# Fitting a small helical binder to a FimD/PapC domain

A phenylalanine sits on a loop beside the strands of our target, a FimD/PapC C-terminal domain-containing protein from Providencia. Its flat, oily ring is part of the surface that a 76-residue minibinder covers with its second and third helices.

Target sequence: MSGEKALVTIKFPDGNTPPFGALVYGSDNNSVLGMIAEEGQVYLTGFQPDQKLTVKWSGDQSCRIMLGKQSHLASKNITCNKE

Starting binder: SKSEEKLLSLMEEILERIKKRGADSEFSRLVLKIVERLLYEYKKNGRPVSEFYREEQYYVLKQFLEIFEEEEEENQ

Predicted complex (target, then binder):
Amino acid sequence: MSGEKALVTIKFPDGNTPPFGALVYGSDNNSVLGMIAEEGQVYLTGFQPDQKLTVKWSGDQSCRIMLGKQSHLASKNITCNKE
Amino acid sequence: SKSEEKLLSLMEEILERIKKRGADSEFSRLVLKIVERLLYEYKKNGRPVSEFYREEQYYVLKQFLEIFEEEEEENQ
Repeated sequence: MSGEKALVTIKFPDGNTPPFGALVYGSDNNSVLGMIAEEGQVYLTGFQPDQKLTVKWSGDQSCRIMLGKQSHLASKNITCNKE
Repeated sequence: SKSEEKLLSLMEEILERIKKRGADSEFSRLVLKIVERLLYEYKKNGRPVSEFYREEQYYVLKQFLEIFEEEEEENQ
């Protein structure tokens, strides 16, 4: 499996988190990179620096993550902007 | 349904593997919490937490199991 791996926390700008079971997709919206656990925690696999990710839940809800060029995501809070 | 049975069987397999290995890493503790909550919701509600993404959930759970298998091979 290519790409980076990290345990991170995903949050909306207001501090709330995506619900348990939400799925994190890579840029192609076909590659599932992880599943949201409690309190926004997720073990992401196969991501790249500068990648766009999409978190989806409930069939019709989503938010977008814009990863930076930095690759050190471990233990970081990552902001996901609702669409 | 058949897809629900596959998901349940996989969750139970992962849980058994964690019980044998121990939950001694951040990854294994996260996986345990995920699987325990999915099983709890299924038993209480008769369905997974998110029925919209059942195939994706199966894929993620399969990835968890493969990661455990790789770790076990590297530690031998």

All structures and outcomes here are computed predictions, untested by experiment. Each step edits the best design so far, and edited residues always belong to the binder.

## The two-helix face

Step 1 puts tyrosine in place of Leu30, proline in place of Ile34, glutamate in place of Arg37 and tyrosine in place of Glu56. This binder is expected to bind far less avidly than the starting design.

Originally, Leu30 rests on target Ala37, Val42 and Tyr43, and Ile34 on target Phe20 and Ala37. Arg37 forms a salt bridge with target Glu38, while Glu56 hydrogen-bonds to target Tyr25. The variant cannot be placed reliably. A helix-breaking proline and a reversed charge are both plausible causes.

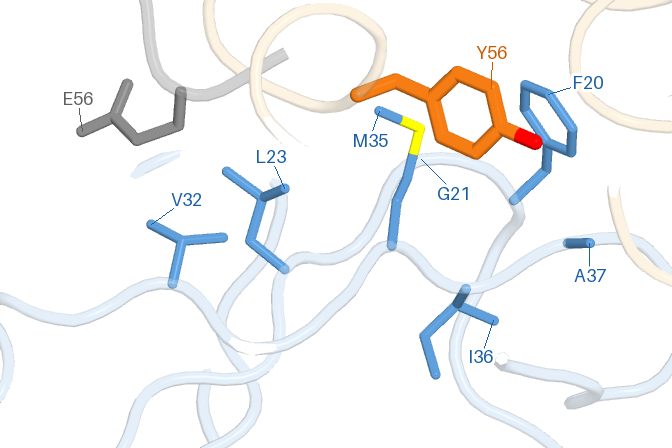
Tyrosine in place of Glu56, overlaid on the earlier pose near target Leu23 and Val32, with the old side chain gray, the new one orange and target residues blue. In every panel, a dashed line is a polar contact in that particular model; a bond that most other predictions lack is treated as absent in the text.

Step 2 tries glutamine in place of Leu30, phenylalanine in place of both Ile34 and Glu56, and leucine in place of Ile67. The prediction is greatly weakened binding. No dependable pose emerges, though polar glutamine may suit Leu30's oily patch poorly.

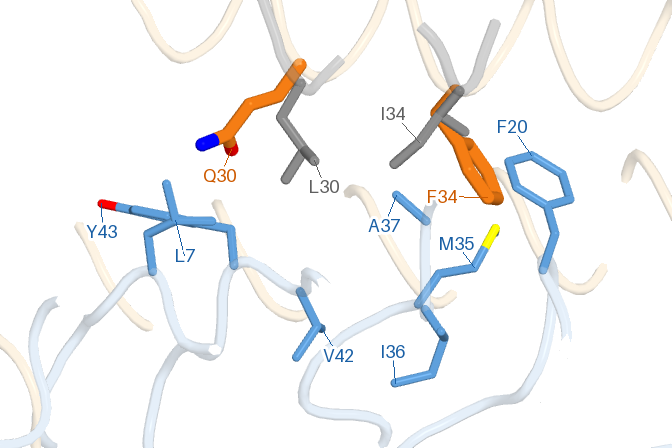
Glutamine in place of Leu30 and phenylalanine in place of Ile34, overlaid on the earlier pose near target Phe20, Ala37 and Tyr43.

Step 3 brings proline in place of Glu26, lysine in place of Leu30, valine in place of Ile34 and alanine in place of Glu56. Against the same baseline, these edits sharply lower predicted affinity. Placement is again uncertain, but lysine would bring charge to a hydrophobic patch, and alanine's side chain cannot hydrogen-bond to target Tyr25.

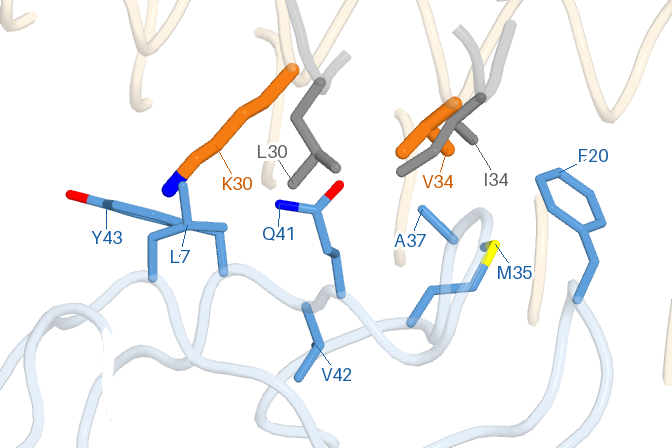
Lysine in place of Leu30 and valine in place of Ile34, overlaid on the earlier pose near target Phe20, Ala37 and Tyr43.

## Around target Met35 and Phe20

Step 4 uses tyrosine in place of Arg37, serine in place of Leu38, arginine in place of Gln57 and isoleucine in place of Val60. The result is predicted to bind far less avidly than the best design so far. Arg57 gains a hydrogen bond to the backbone of target Gly21, and Ile60 reaches target Gly34. However, position 37 loses its salt bridge and position 38 leaves target Phe20, which may outweigh those gains.

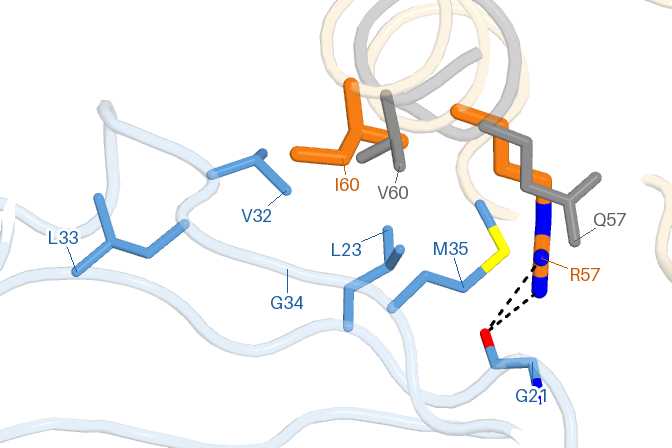
Isoleucine in place of Val60 and arginine in place of Gln57, near target Gly21, Val32 and Met35.

Step 5 pairs arginine in place of Gln57 with serine in place of Ile67. The computed call is weaker binding. Position 57 still lies against target Met35, while position 67 loses a glancing touch on target Tyr43. These small shifts do not clearly explain the decline.

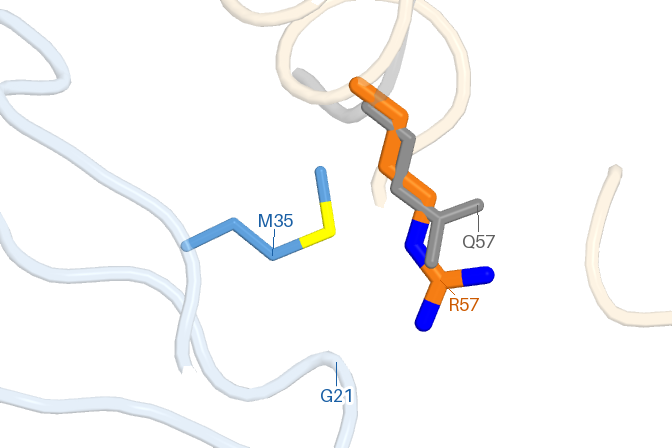
Arginine in place of Gln57, near target Gly21 and Met35.

Step 6 puts tyrosine in place of Arg37 and phenylalanine in place of Tyr59. Predicted affinity stays near baseline, and the edits are not kept. Tyr37 lies against target Phe20 and Gly21, and Phe59 still meets target Val32. Binder Lys33 takes over the salt bridge to target Glu38, perhaps compensating for the missing arginine.

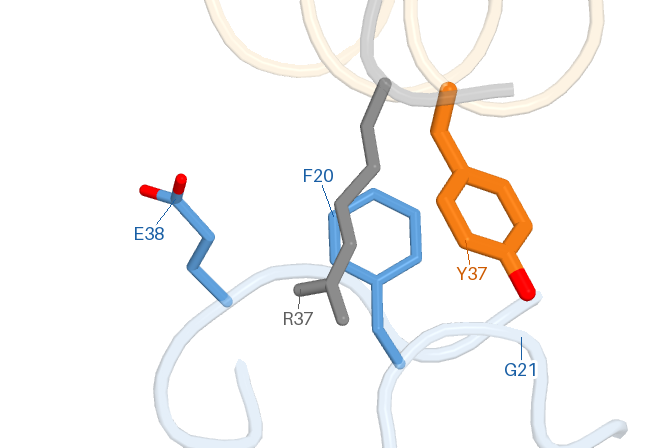
Tyrosine in place of Arg37, near target Phe20, Gly21 and Glu38.

## Target Tyr25 and Glu38

Step 7 combines alanine in place of Leu30, valine in place of Leu38, leucine in place of Phe52 and arginine in place of Glu56. Modelled binding is far less avid. Three hydrophobic side chains shrink and the partner of target Tyr25 reverses charge, but without a trustworthy pose the cause stays open.

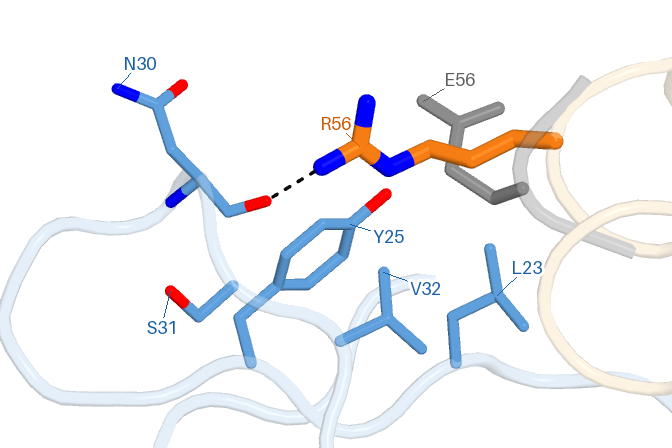
Arginine in place of Glu56, near target Leu23, Tyr25 and Val32.

Step 8 tries isoleucine in place of both Leu30 and Arg37, glutamine in place of Leu38 and tryptophan in place of Glu56. The prediction is much weaker binding. The binder finds no convincing position, possibly because the charged partners of target Glu38 and Tyr25 are both gone.

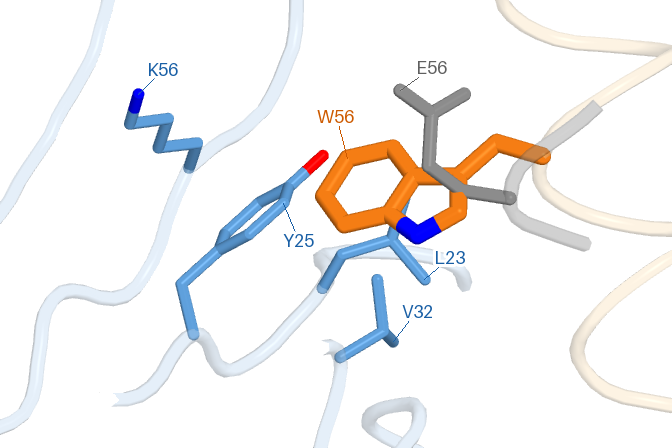
Tryptophan in place of Glu56, overlaid on the earlier pose near target Leu23, Tyr25 and Val32.

Step 9 has tyrosine in place of Arg37, glutamate in place of Leu38, tryptophan in place of Glu56 and valine in place of Tyr59. Relative to the best design so far, computed affinity drops steeply. The contacts are unresolved, though glutamate would put a charge where leucine meets target Phe20.

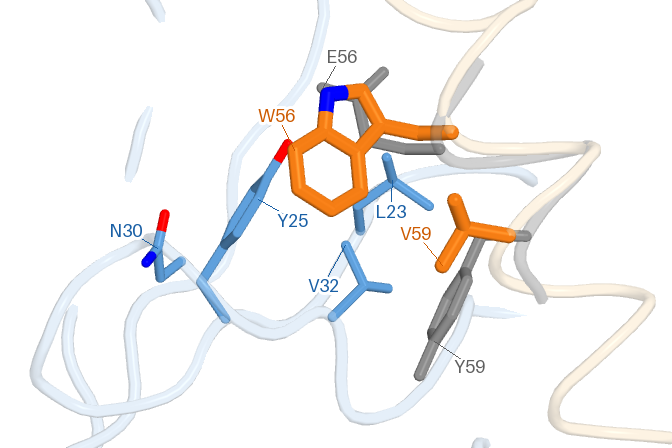
Tryptophan in place of Glu56 and valine in place of Tyr59, near target Tyr25 and Val32.

Step 10 puts tyrosine in place of Phe27 and glutamine in place of Arg37. This variant is expected to bind far less avidly. Tyr27 keeps the contact with target Tyr43, and Gln37 the one with target Phe20, but neutral glutamine cannot form the salt bridge. Binder Tyr53 also loses its hydrogen bond to the backbone of target Gly59.

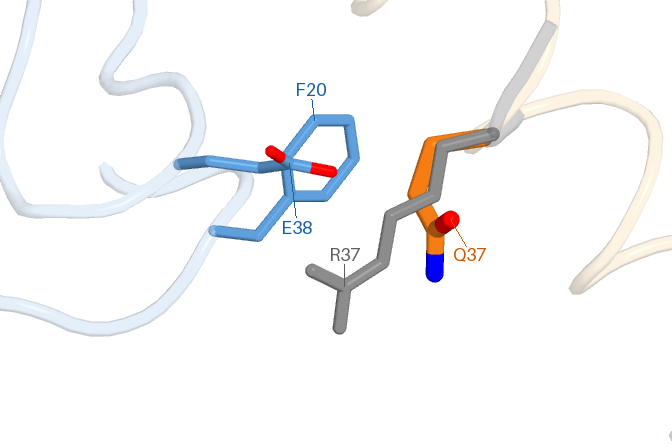
Glutamine in place of Arg37, near target Phe20 and Glu38.

Step 11 repeats tyrosine in place of Phe27, now with lysine in place of Arg37. The computed call is weaker binding than the best design so far. Lysine preserves the salt bridge to target Glu38, and the milder decline than with glutamine suggests that positive charge helps. The remaining cost could come from either edit.

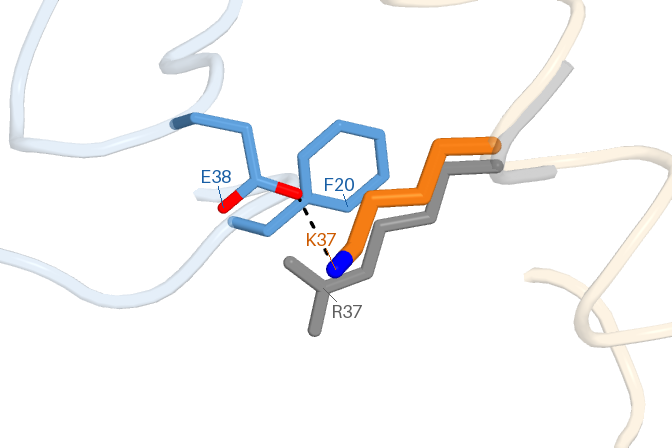
Lysine in place of Arg37, near target Phe20 and Glu38.

Step 12 uses phenylalanine in place of Arg37 and leucine in place of Glu56. With the starting design still the baseline, the pair greatly lowers predicted affinity. No reliable arrangement appears, plausibly because these oily side chains can supply neither the salt bridge nor the hydrogen bond.

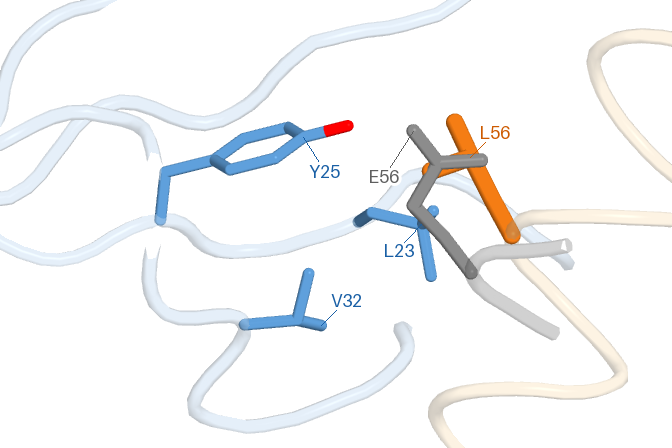
Leucine in place of Glu56, near target Leu23, Tyr25 and Val32.

Step 13 brings aspartate in place of both Glu26 and Glu56, serine in place of Val49 and alanine in place of Phe52. This binder is predicted to bind more avidly and becomes the best design so far.

Asp56 keeps the hydrogen bond to target Tyr25 with a shorter acidic side chain. Asp26 only grazes target Leu7, position 49 leaves target Phe20, and position 52 leaves target Ser58 and Gly59. Meanwhile, binder Tyr53 moves its hydrogen bond to the backbone of target Gly21, and binder Leu38 and Tyr59 reach target Met35 and Met1, respectively. The helices may be settling differently, but no single edit can take the credit.

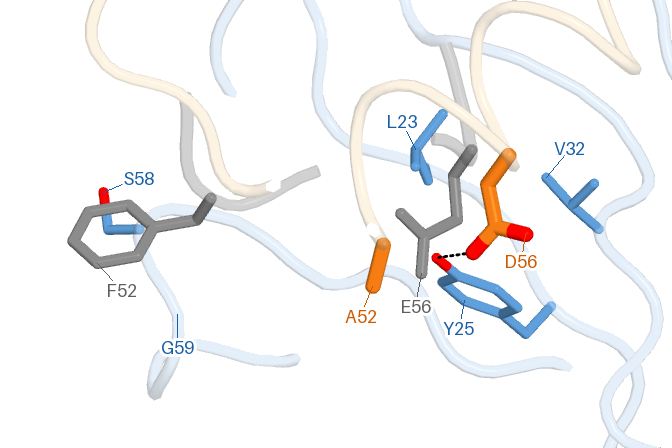
Aspartate in place of Glu56 and alanine in place of Phe52, near target Tyr25, Val32, Ser58 and Gly59.

## From target Gly21 across to Tyr43

Step 14 adds alanine in place of Leu38 and arginine in place of Gln57. The prediction is much weaker binding than the step 13 design. Ala38 still touches target Phe20 but falls short of target Met35. Arg57 hydrogen-bonds to the backbone of target Gly21 while binder Tyr53 loses that bond, so the apparent gain may be only an exchange.

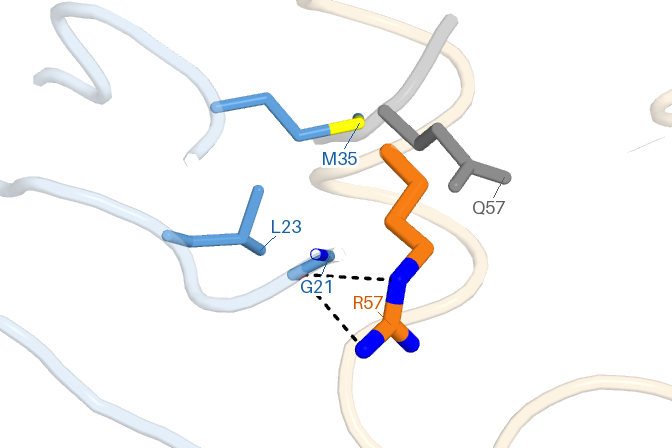
Arginine in place of Gln57, near target Gly21, Leu23 and Met35.

Step 15 puts alanine in place of Leu30 and serine in place of Ile67. Against the best design so far, this sharply lowers modelled affinity. Both positions lose their hold on target Tyr43, and position 30 also leaves target Ala37. The smaller side chains probably leave this hydrophobic surface poorly covered.

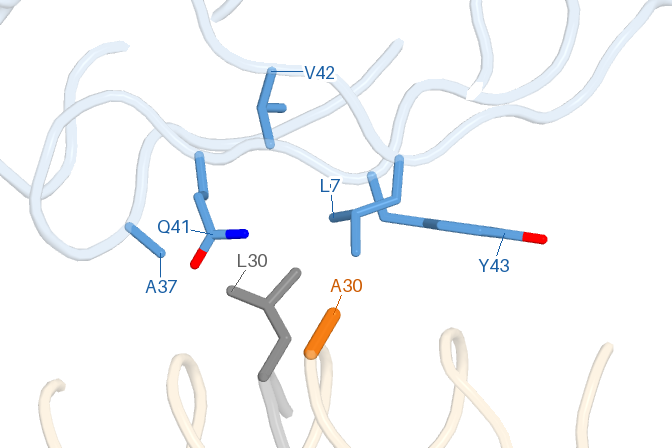
Alanine in place of Leu30, near target Leu7, Ala37 and Tyr43.

Step 16 tries phenylalanine in place of Leu30 and glutamate in place of Tyr53. The result is expected to bind more avidly, and both edits carry forward. Where leucine meets target Ala37 and Tyr43, the broader ring also reaches target Leu7, Gln41 and Val42. Glu53 gives up the bond to target Gly21, while binder Glu41 gains contact with target Phe20. Fuller packing at position 30 is a plausible explanation, though the edits are not tested separately.

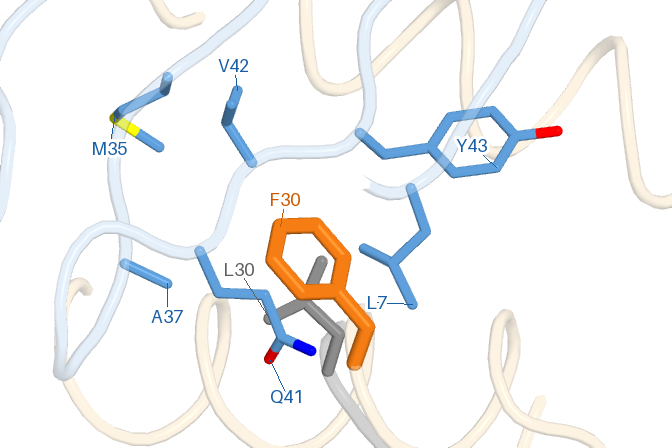
Phenylalanine in place of Leu30, near target Leu7, Ala37, Gln41, Val42 and Tyr43.

Step 17 combines isoleucine in place of Phe27, valine in place of Arg37, tyrosine in place of Glu41 and arginine in place of Glu66. The computed call is greatly weakened binding, so none is kept. Ile27 still meets target Tyr43, and Arg66 merely brushes target Met1. Val37 cannot bridge to target Glu38 and Tyr41 slips off target Phe20, both of which may contribute.

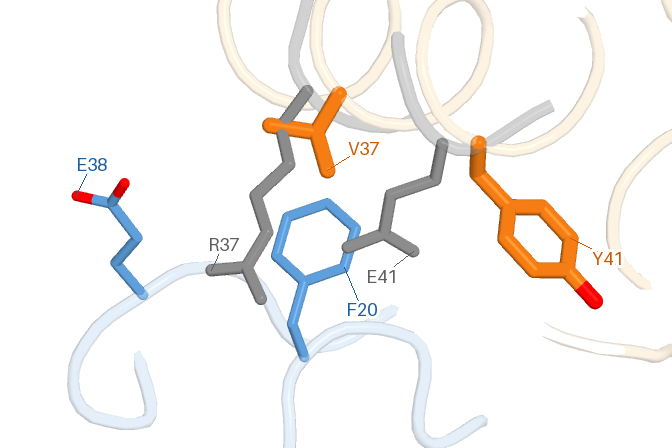
Valine in place of Arg37 and tyrosine in place of Glu41, near target Phe20 and Glu38.

## The whole interface

The best design overall carries the edits of steps 13 and 16, and is predicted to bind far better than the start.

Final binder: SKSEEKLLSLMEEILERIKKRGADSDFSRFVLKIVERLLYEYKKNGRPSSEAEREDQYYVLKQFLEIFEEEEEENQ

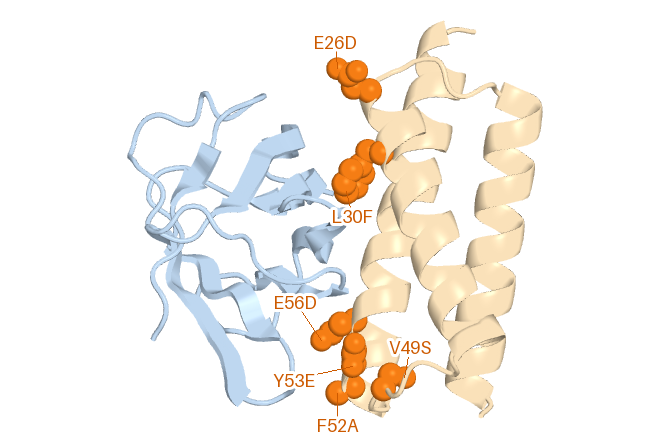
The final complex, with the target pale blue, the binder pale orange and side chains that differ from the start as orange spheres.

The predictions favor broad hydrophobic coverage. Binder Phe30 spreads across the strands, joining binder Phe27, Phe64 and Ile67 around target Tyr43. Binder Ile34 and Leu38 cover target Phe20 and Met35, while binder Tyr59 and Val60 rest on target Val32.

They also favor two polar anchors: a positive side chain facing target Glu38, here binder Arg37, and an acid at binder position 56 for target Tyr25. In the final model, binder Glu70 also forms a salt bridge with target Lys5.

Because the edits come in groups, the warnings are inferences. The predictions argue against small or polar residues at binder positions 30 and 38, serine at 67, arginine at 57, and leaving target Glu38 unpaired. The most persistent warning concerns position 56, where every variant without an acid lacks a reliable pose.